Side-chain replacements in a nanobody modelled against metallo-beta-lactamase domain-containing protein 1

The starting design was a 119-residue nanobody that lay against strands, loops and a helix of metallo-beta-lactamase domain-containing protein 1, using all three CDRs. All structures and outcomes here were computed, and none was tested experimentally.

Target sequence: MAEVKVLIEGVHEEKGNKKLKASSTITLIKSDKNIIVDTGSFSDGQKIIDALAKDYLKPEDIDIVVLTHLHIDHTRNTNIFSNAVLYVKHSNSGAKWNISDTTVEAAEFDNLQIAKDVKTILTPGHFPFHISVVVNTQKGVVVIAGDAISKKDALGNIPRFQWNNEEYLRSQKKILDIADYIIPGHGKMFKVEK

Starting nanobody: EVQLVESGGGLVQPGGSLRLSCAASGRTISTYRTGWFRQAPGQEREFVALIGPGSRSTDYSDSAKGRFTISRDNAKNTVYLQMNSLKPEDTGVYFCAALGLRDSGGDYWGQGTQVTVSS

This is the structural model for those sequences.
């Protein structure tokens, strides 16, 4: 079974009128590959390096980077993973980018197996080209939701900044139907009560 | 899930060399922190050497530095400990461990292989 942990807990804090502090949760998956899901905001680079070192990893040891979507606070440190293949849906077609030489090939992310016990699913709504990552673990199914579920308090609600509210609710239900645990876009892992 | 089988132990004279092997089955260990721990009779198990997942990062105990080299062969799903300049105090049972993600992962241990350094 794969293993998964929150490497850096994201933040989403309103700082008064029209100001927001935002950085995505950054997640490490261990299966037959080392995988990062989302890469945080501008100042997170050294935090990522330091957190990886606790597991004897360097950024060059990451095989795969998945971006759940292309908002700035999820994407800013992708280039430090110099040996990784980047999985991103940035149009109606998905893409796999080799970061080292900037070559690209098309990919479809609907139930795409990316490593043993690890797959992508389509979760549009917050963003039109949004994906989530499903991980089979010893403790159950963990879904790395991205901003399809931005925090625990977002369940059953429609937060601000959604591209399409109906798609958002549909994607949230899709995640809830399969997850035992959720890693939200901005927060720590939580168990799904059923 | 993961089974680890150590080999290469034995009896050797002081100053001699041994190469320990840790063969894994069930899953690849390329993404595991993998290494060696040893236990002498009446002593606690102690760290010897560790190699990082998919990386060239290595760590050694003070007693192993300069004498022991850890390496991996991912194609064979195997980790090695080359032990040179062996001393009587290196005597003990050597256990291979494949360590999961720190603070959240599961660890796997082998049954151990005996190393005896004696005249």
């Amino acid at each position: 079974m794969a293993e998964v942990k929150v490497l850096i807990e994201g933040v989403h804090e309103e700082k008064g009128n029209k100001k927001l502090k935002a950085s995505s949760t950054i997640t490490l998956i261990k299966s037959d590959k080392n995988i990062i899901v989302d890469t945080g905001s501008f100042s997170d680079g050294q935090k990522i390096i330091d957190a990886l070192a606790k597991d004897y990893l360097k950024p060059e040891d990451i095989d795969i980077v998945v971006l759940t979507h292309l908002h700035i606070d999820h994407t800013r440190n992708t280039n430090i993973f110099s040996n990784a293949v980047l999985y991103v849906k940035h149009s109606n077609s998905g893409a796999k980018w080799n970061i080292s030489d900037t070559t690209v090939e098309a990919a479809e992310f609907d139930n795409l197996q990316i490593a043993k016990d690890v797959k992508t699913i389509l979760t549009p709504g917050h963003f039109p080209f949004h994906i989530s990552v499903v991980v089979n673990t010893q403790k159950g199914v963990v879904v790395i939701a991205g901003d399809a579920i931005s925090k625990k308090d977002a369940l059953g609600n429609i937060p601000r900044f959604q591209w399409n509210n109906e798609e958002y609710l549909r994607s949230q239900k899709k995640i809830l139907d399969i997850a035992d645990y959720i890693i939200p876009g901005h927060g720590k892992m939580f168990k799904v009560e059923k | 899930e993961v089974q680890l089988v150590e080999s290469g132990g034995g009896l050797v004279q002081p100053g001699g060399s041994l190469r320990l092997s840790c063969a894994a089955s069930g899953r690849t260990i390329s993404t595991y922190r993998t290494g060696w721990f040893r236990q002498a009779p009446g002593q606690e198990r102690e760290f010897v050497a560790l190699i990082g997942p998919g990386s060239r990062s290595t760590d050694y105990s003070d007693s192993a530095k300069g004498r022991f080299t850890i390496s991996r062969d991912n194609a064979k799903n195997t980790v090695y400990l080359q032990m040179n300049s062996l001393k009587p105090e290196d005597t003990g049972v050597y256990f291979c461990a494949a360590l999961g993600l720190r603070d959240s992962g599961g660890d796997y241990w082998g049954q151990g292989t005996q190393v005896t350094v004696s005249s």

Numbering runs sequentially along each chain, without an antibody scheme. CDR1 covered target residues K30 to N34, CDR2 gathered around target Y56, and CDR3 ran along the target strand from E3 to K5. Each design was compared with the template, the best design up to that point. All replacements were in the binder.

Design 1. T31G removed a CDR1 side chain that rested against target K30, D32, K33 and N34 and hydrogen-bonded to the target S31 backbone. Owing to this replacement, the complex was predicted to weaken greatly. No reliable pose emerged, probably because glycine supplies neither a hydroxyl nor packing surface.

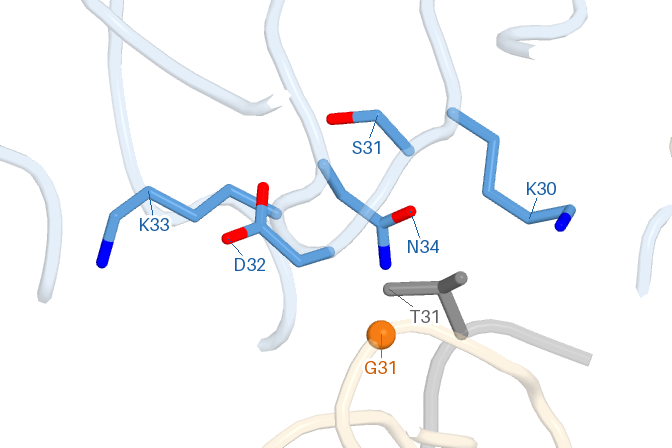
T31G beside target K30 to N34, with the old side chain gray, the new one orange and target residues blue. Throughout, dashed lines are the polar contacts of just the one model drawn; the description keeps to bonds found in a majority of the models.

Design 2. R33F replaced a CDR1 arginine that lay against target D55 and Y56 and formed a salt bridge with D55. The change was predicted to weaken binding severely. The binder's placement became uncertain; a nonpolar ring presumably made a poor neighbour for the aspartate.

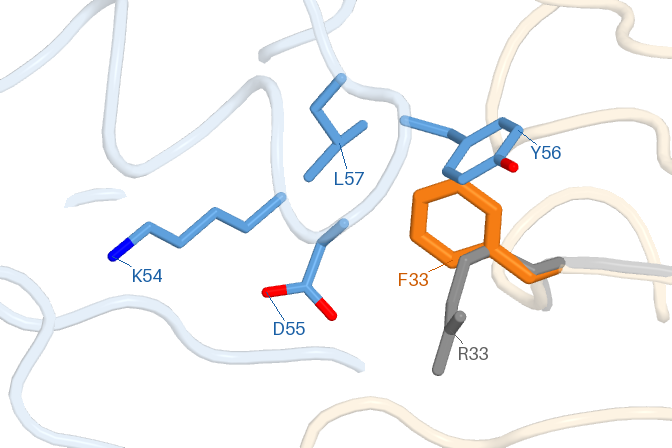
R33F laid onto the template's pose, near target K54 to L57.

Design 3. G106V added a branched side chain in CDR3, where the backbone hydrogen-bonded to target E3. Predicted affinity worsened sharply, and no dependable complex was obtained. Branching so near the backbone may have disturbed that bond.

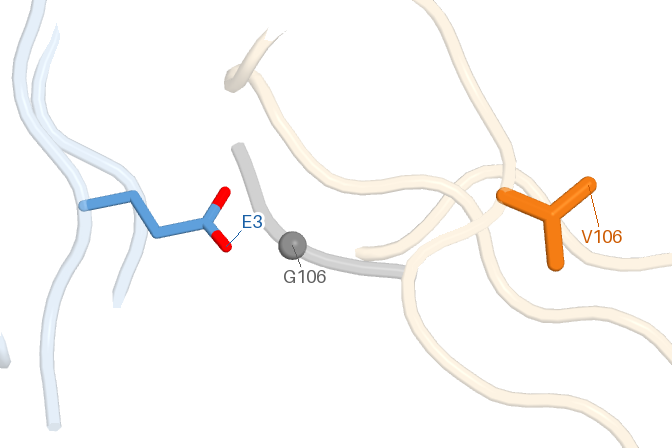
G106V laid onto the template's pose, beside target E3.

Design 4. G26H altered a CDR1 glycine that grazed target K116, and L50R a CDR2 leucine resting on target Y56. The variant was expected to be far less able to bind, and its pose was unresolved. A charge in place of nonpolar packing may have been costly, but the two effects could not be separated.

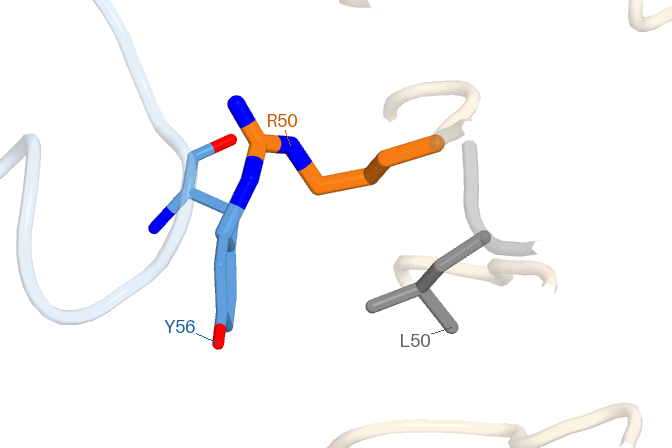
L50R beside target Y56.

Design 5. G26Y enlarged the same glycine near target K116, while T31L replaced the threonine bonded to the target S31 backbone. With both, the modelled complex weakened greatly and had no trustworthy pose. Leucine lacks the hydroxyl for that bond, although the tyrosine may also have contributed.

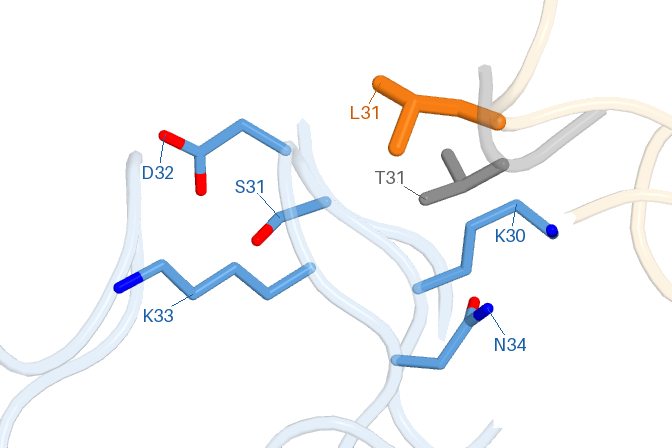
T31L beside target K30 to N34.

Design 6. P53V replaced a CDR2 proline nestled against target Y56 and L57. Predicted binding was much weaker, with no credible placement. Since valine is also small and nonpolar, the proline ring probably mattered for shaping the loop.

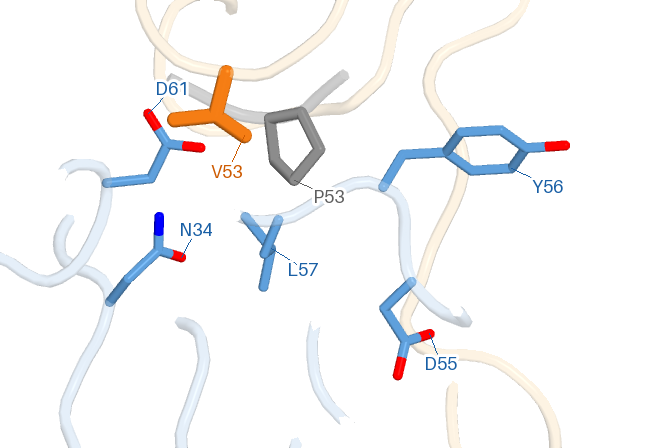
P53V near target N34, D55, Y56, L57 and D61.

Design 7. L101I changed a CDR3 leucine that contacted target E3, V4, K5, L28 and K30, with a backbone hydrogen bond to E3. Computed affinity fell steeply, and the pose became uncertain. Isoleucine is the same size but branches earlier, suggesting that this site selected for shape.

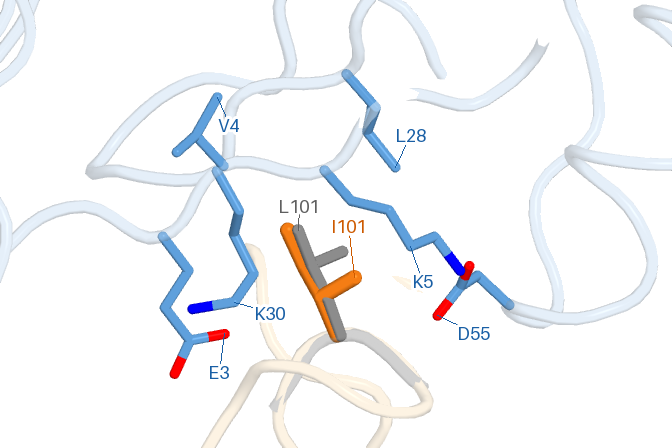
L101I among target E3, V4, K5, L28, K30 and D55.

Design 8. G106S placed a small polar side chain on the CDR3 residue whose backbone bonded to target E3. The variant was predicted to be better able to bind and became the template. Serine kept that bond and added one to target Q138, apparently fitting where valine had not.

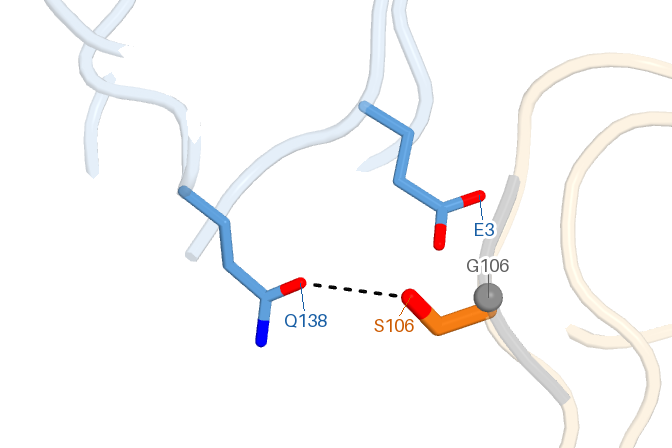
G106S with target E3 and Q138.

Design 9. L101K put a charge in place of the leucine lying on target E3 to K5, L28 and K30. Owing to this replacement, the complex was expected to weaken greatly. No convincing pose remained. Lysine probably matched the leucine's shape poorly and may have been repelled by target K5 and K30.

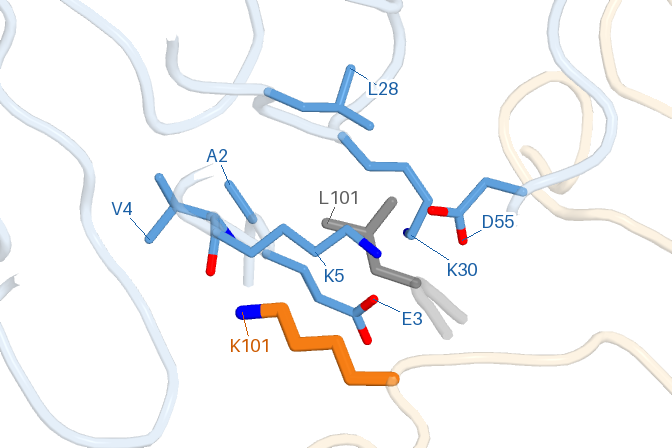
L101K laid onto the template's pose, near target E3, V4, K5, L28 and K30.

Design 10. T31N substituted an amide for the threonine set against target K30 to N34. Modelled binding weakened. Asparagine still bonded to the target S31 backbone but lost the packing, while binder T28 left target D32 and binder Y32 lost its hydrogen bond to target K30. Threonine's compact shape thus seemed to matter alongside its hydroxyl.

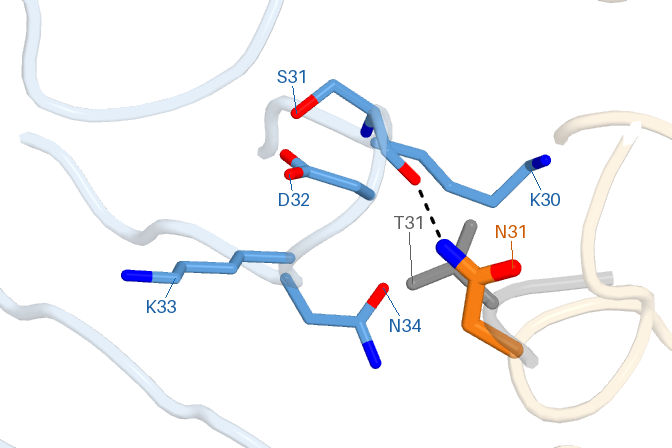
T31N beside target K30 to N34.

Design 11. S30R lengthened a CDR1 residue that only brushed target D32. Predicted affinity improved, and this design became the template. Arginine hydrogen-bonded to the target D32 backbone and formed a salt bridge with target D63, its reach and charge apparently suiting these acidic loops.

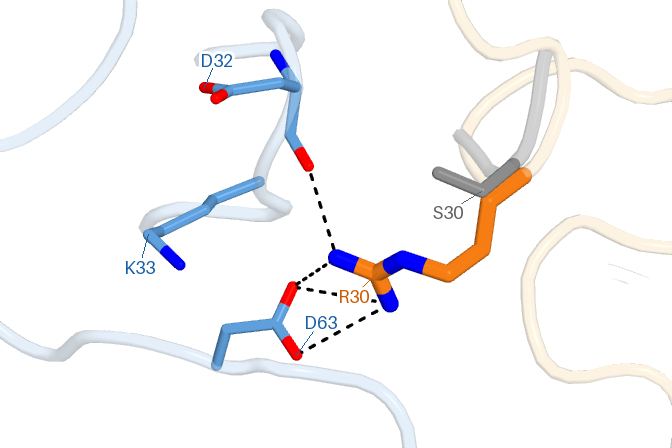
S30R with target D32, K33 and D63.

Design 12. G105H added a ring to a CDR3 glycine in marginal contact with target E3. The variant was expected to be far less able to bind. Histidine found no lasting partner. Binder S104 and S106 gained bonds to target E3, and binder L101 met target D55, but binder R33 lost its packing on D55, as did binder L50 and P53 on target Y56. Added bulk may have reshaped CDR3 and tilted the nanobody.

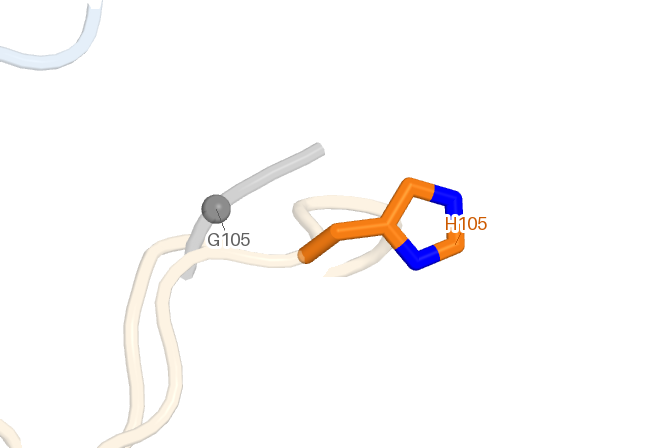
G105H with the template laid onto the new pose and no target residue near enough to draw.

Design 13. R30N shortened the arginine bonded to target D32 and D63, and L50S shrank the leucine on target Y56. Together they were predicted to weaken the complex. Neither new residue held a contact, and the binder shifted: its P53 traded target Y56 for D61, and its T31 exchanged packing on target K30 for backbone bonds. Either shortening could have been responsible.

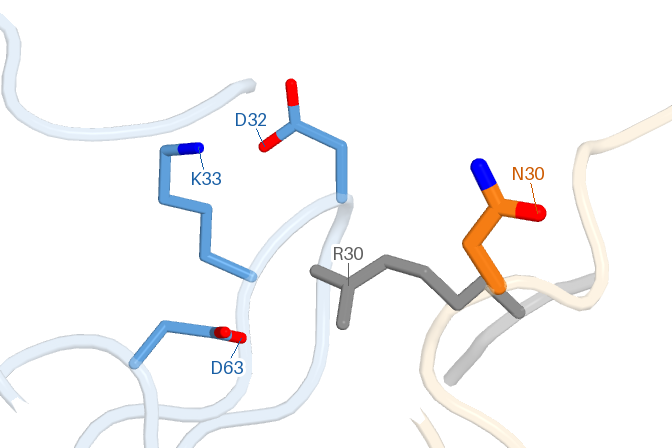
R30N near target D32, K33 and D63.

Design 14. G52L and G54A replaced CDR2 glycines that skimmed target Y56 and D61, respectively. The pair weakened predicted binding. The leucine met target Y56 and K58, and the alanine lay against target D61 with a backbone hydrogen bond. However, binder L50 and P53 came off target Y56, and binder T31 stopped packing on target K30. The new contacts apparently displaced more useful ones.

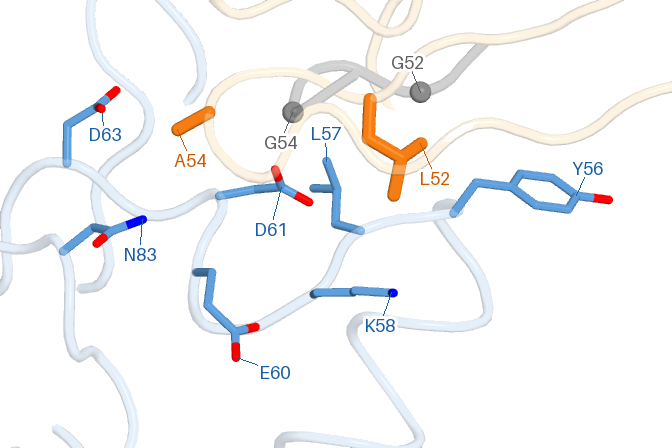
G52L and G54A near target Y56, K58, E60 and D61.

Design 15. L101A trimmed the leucine on target E3 to K5, L28 and K30, and G105S altered the glycine bordering target E3. Computed affinity worsened sharply, and no reliable pose was found. Lost leucine packing was a plausible cause, though neither replacement was tried alone.

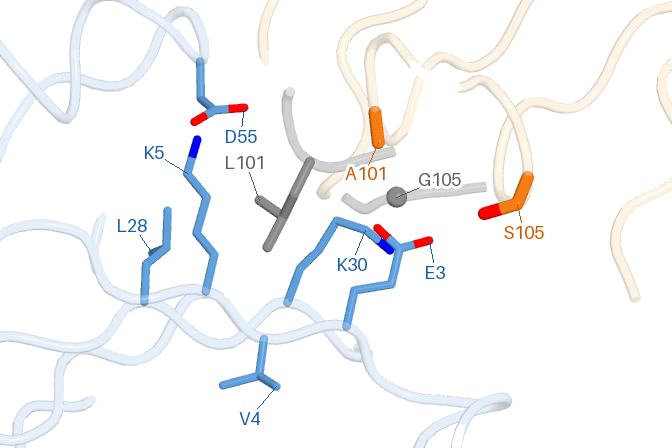
L101A and G105S laid onto the template's pose, near target E3, V4, K5, L28 and K30.

Design 16. Y32R replaced a CDR1 tyrosine that packed and hydrogen-bonded with target K30, while S106N replaced the serine bonded to target E3 and Q138. The variant was predicted to be much less able to bind. Asparagine kept both bonds, and arginine formed a salt bridge with target E3, but binder P53, S57 and D59 lost contacts with target Y56. The arginine may have pulled the binder askew, although its effect was not isolated.

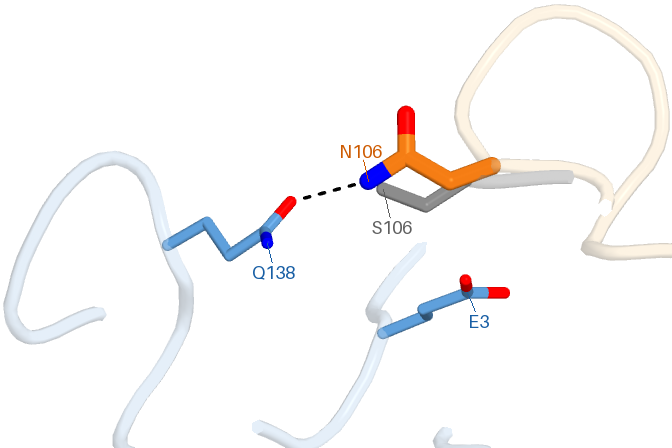
S106N with target E3 and Q138.

Design 17. G105Y placed a large aromatic residue at the glycine that grazed target E3. Owing to this replacement, the modelled complex weakened greatly. Tyrosine made no stable contact. Binder S104 and S106 gained hydrogen bonds to target E3, but the backbone bonds from binder R102 to target K5 and from S106 to E3 disappeared. As with histidine, the loop probably needed glycine's small size or flexibility.

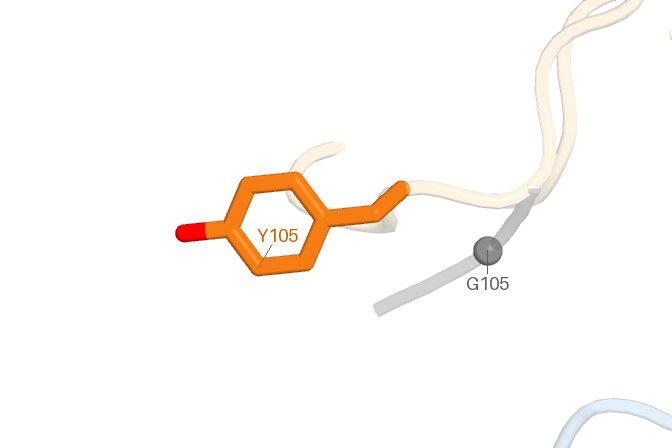
G105Y with the template laid onto the new pose and no target residue near enough to draw.

Design 18. R27G removed a CDR1 arginine that bonded to the target M1 backbone but sat near the like charge of target K116. S57L replaced a CDR2 serine touching target Y56. The pair was predicted to strengthen binding and was retained. Glycine made no persistent contact, leucine lay across target Y56 and K58, and binder R56 also met K58. Relieved repulsion, broader packing or both could explain the gain.

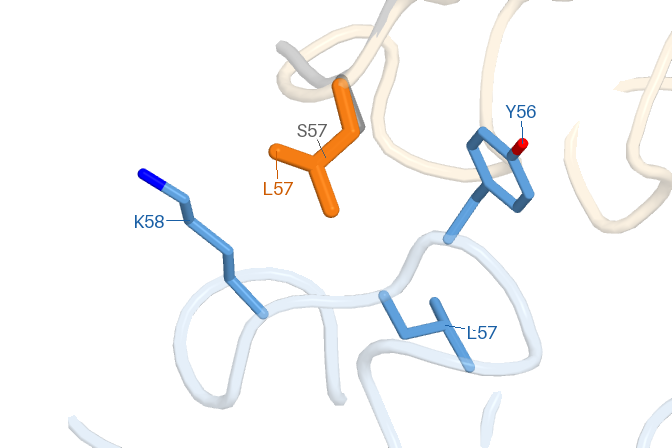
S57L beside target Y56, L57 and K58.

Design 18 was the best overall, carrying R27G, S30R, S57L and G106S. Its interface was modelled with confidence, and its predicted binding far exceeded that of the starting design.

Final nanobody: EVQLVESGGGLVQPGGSLRLSCAASGGTIRTYRTGWFRQAPGQEREFVALIGPGSRLTDYSDSAKGRFTISRDNAKNTVYLQMNSLKPEDTGVYFCAALGLRDSGSDYWGQGTQVTVSS

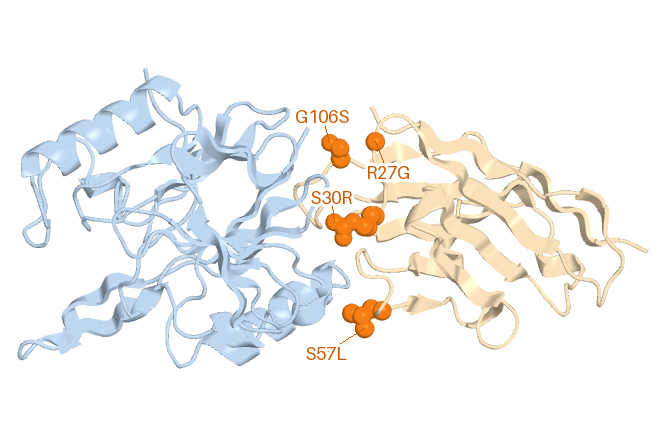
The final complex, with the target pale blue, the binder pale orange and side chains that differ from the start as orange spheres.

The predictions favored a binder that held three patches of this target together. Along the target strand from E3 to K5, they favored leucine at binder position 101, intact backbone bonds from CDR3, glycine at 105 and a small hydrogen-bonding serine at 106 for target Q138. Around target K30 to N34, they favored threonine at binder position 31, with tyrosine retained at 32 and a long cation at 30 to reach target D63. Around target D55 and Y56, they favored arginine at binder position 33 and proline at 53. The best design also surrounded Y56 with binder L50, L57 and D59, and paired binder R56 with target D61.

The predictions disfavored rings at binder position 105, valine at 106, enlarging both glycines at 52 and 54, and even conservative replacements at 31, 53 and 101. New contacts did not compensate in any design that loosened the hold on target Y56.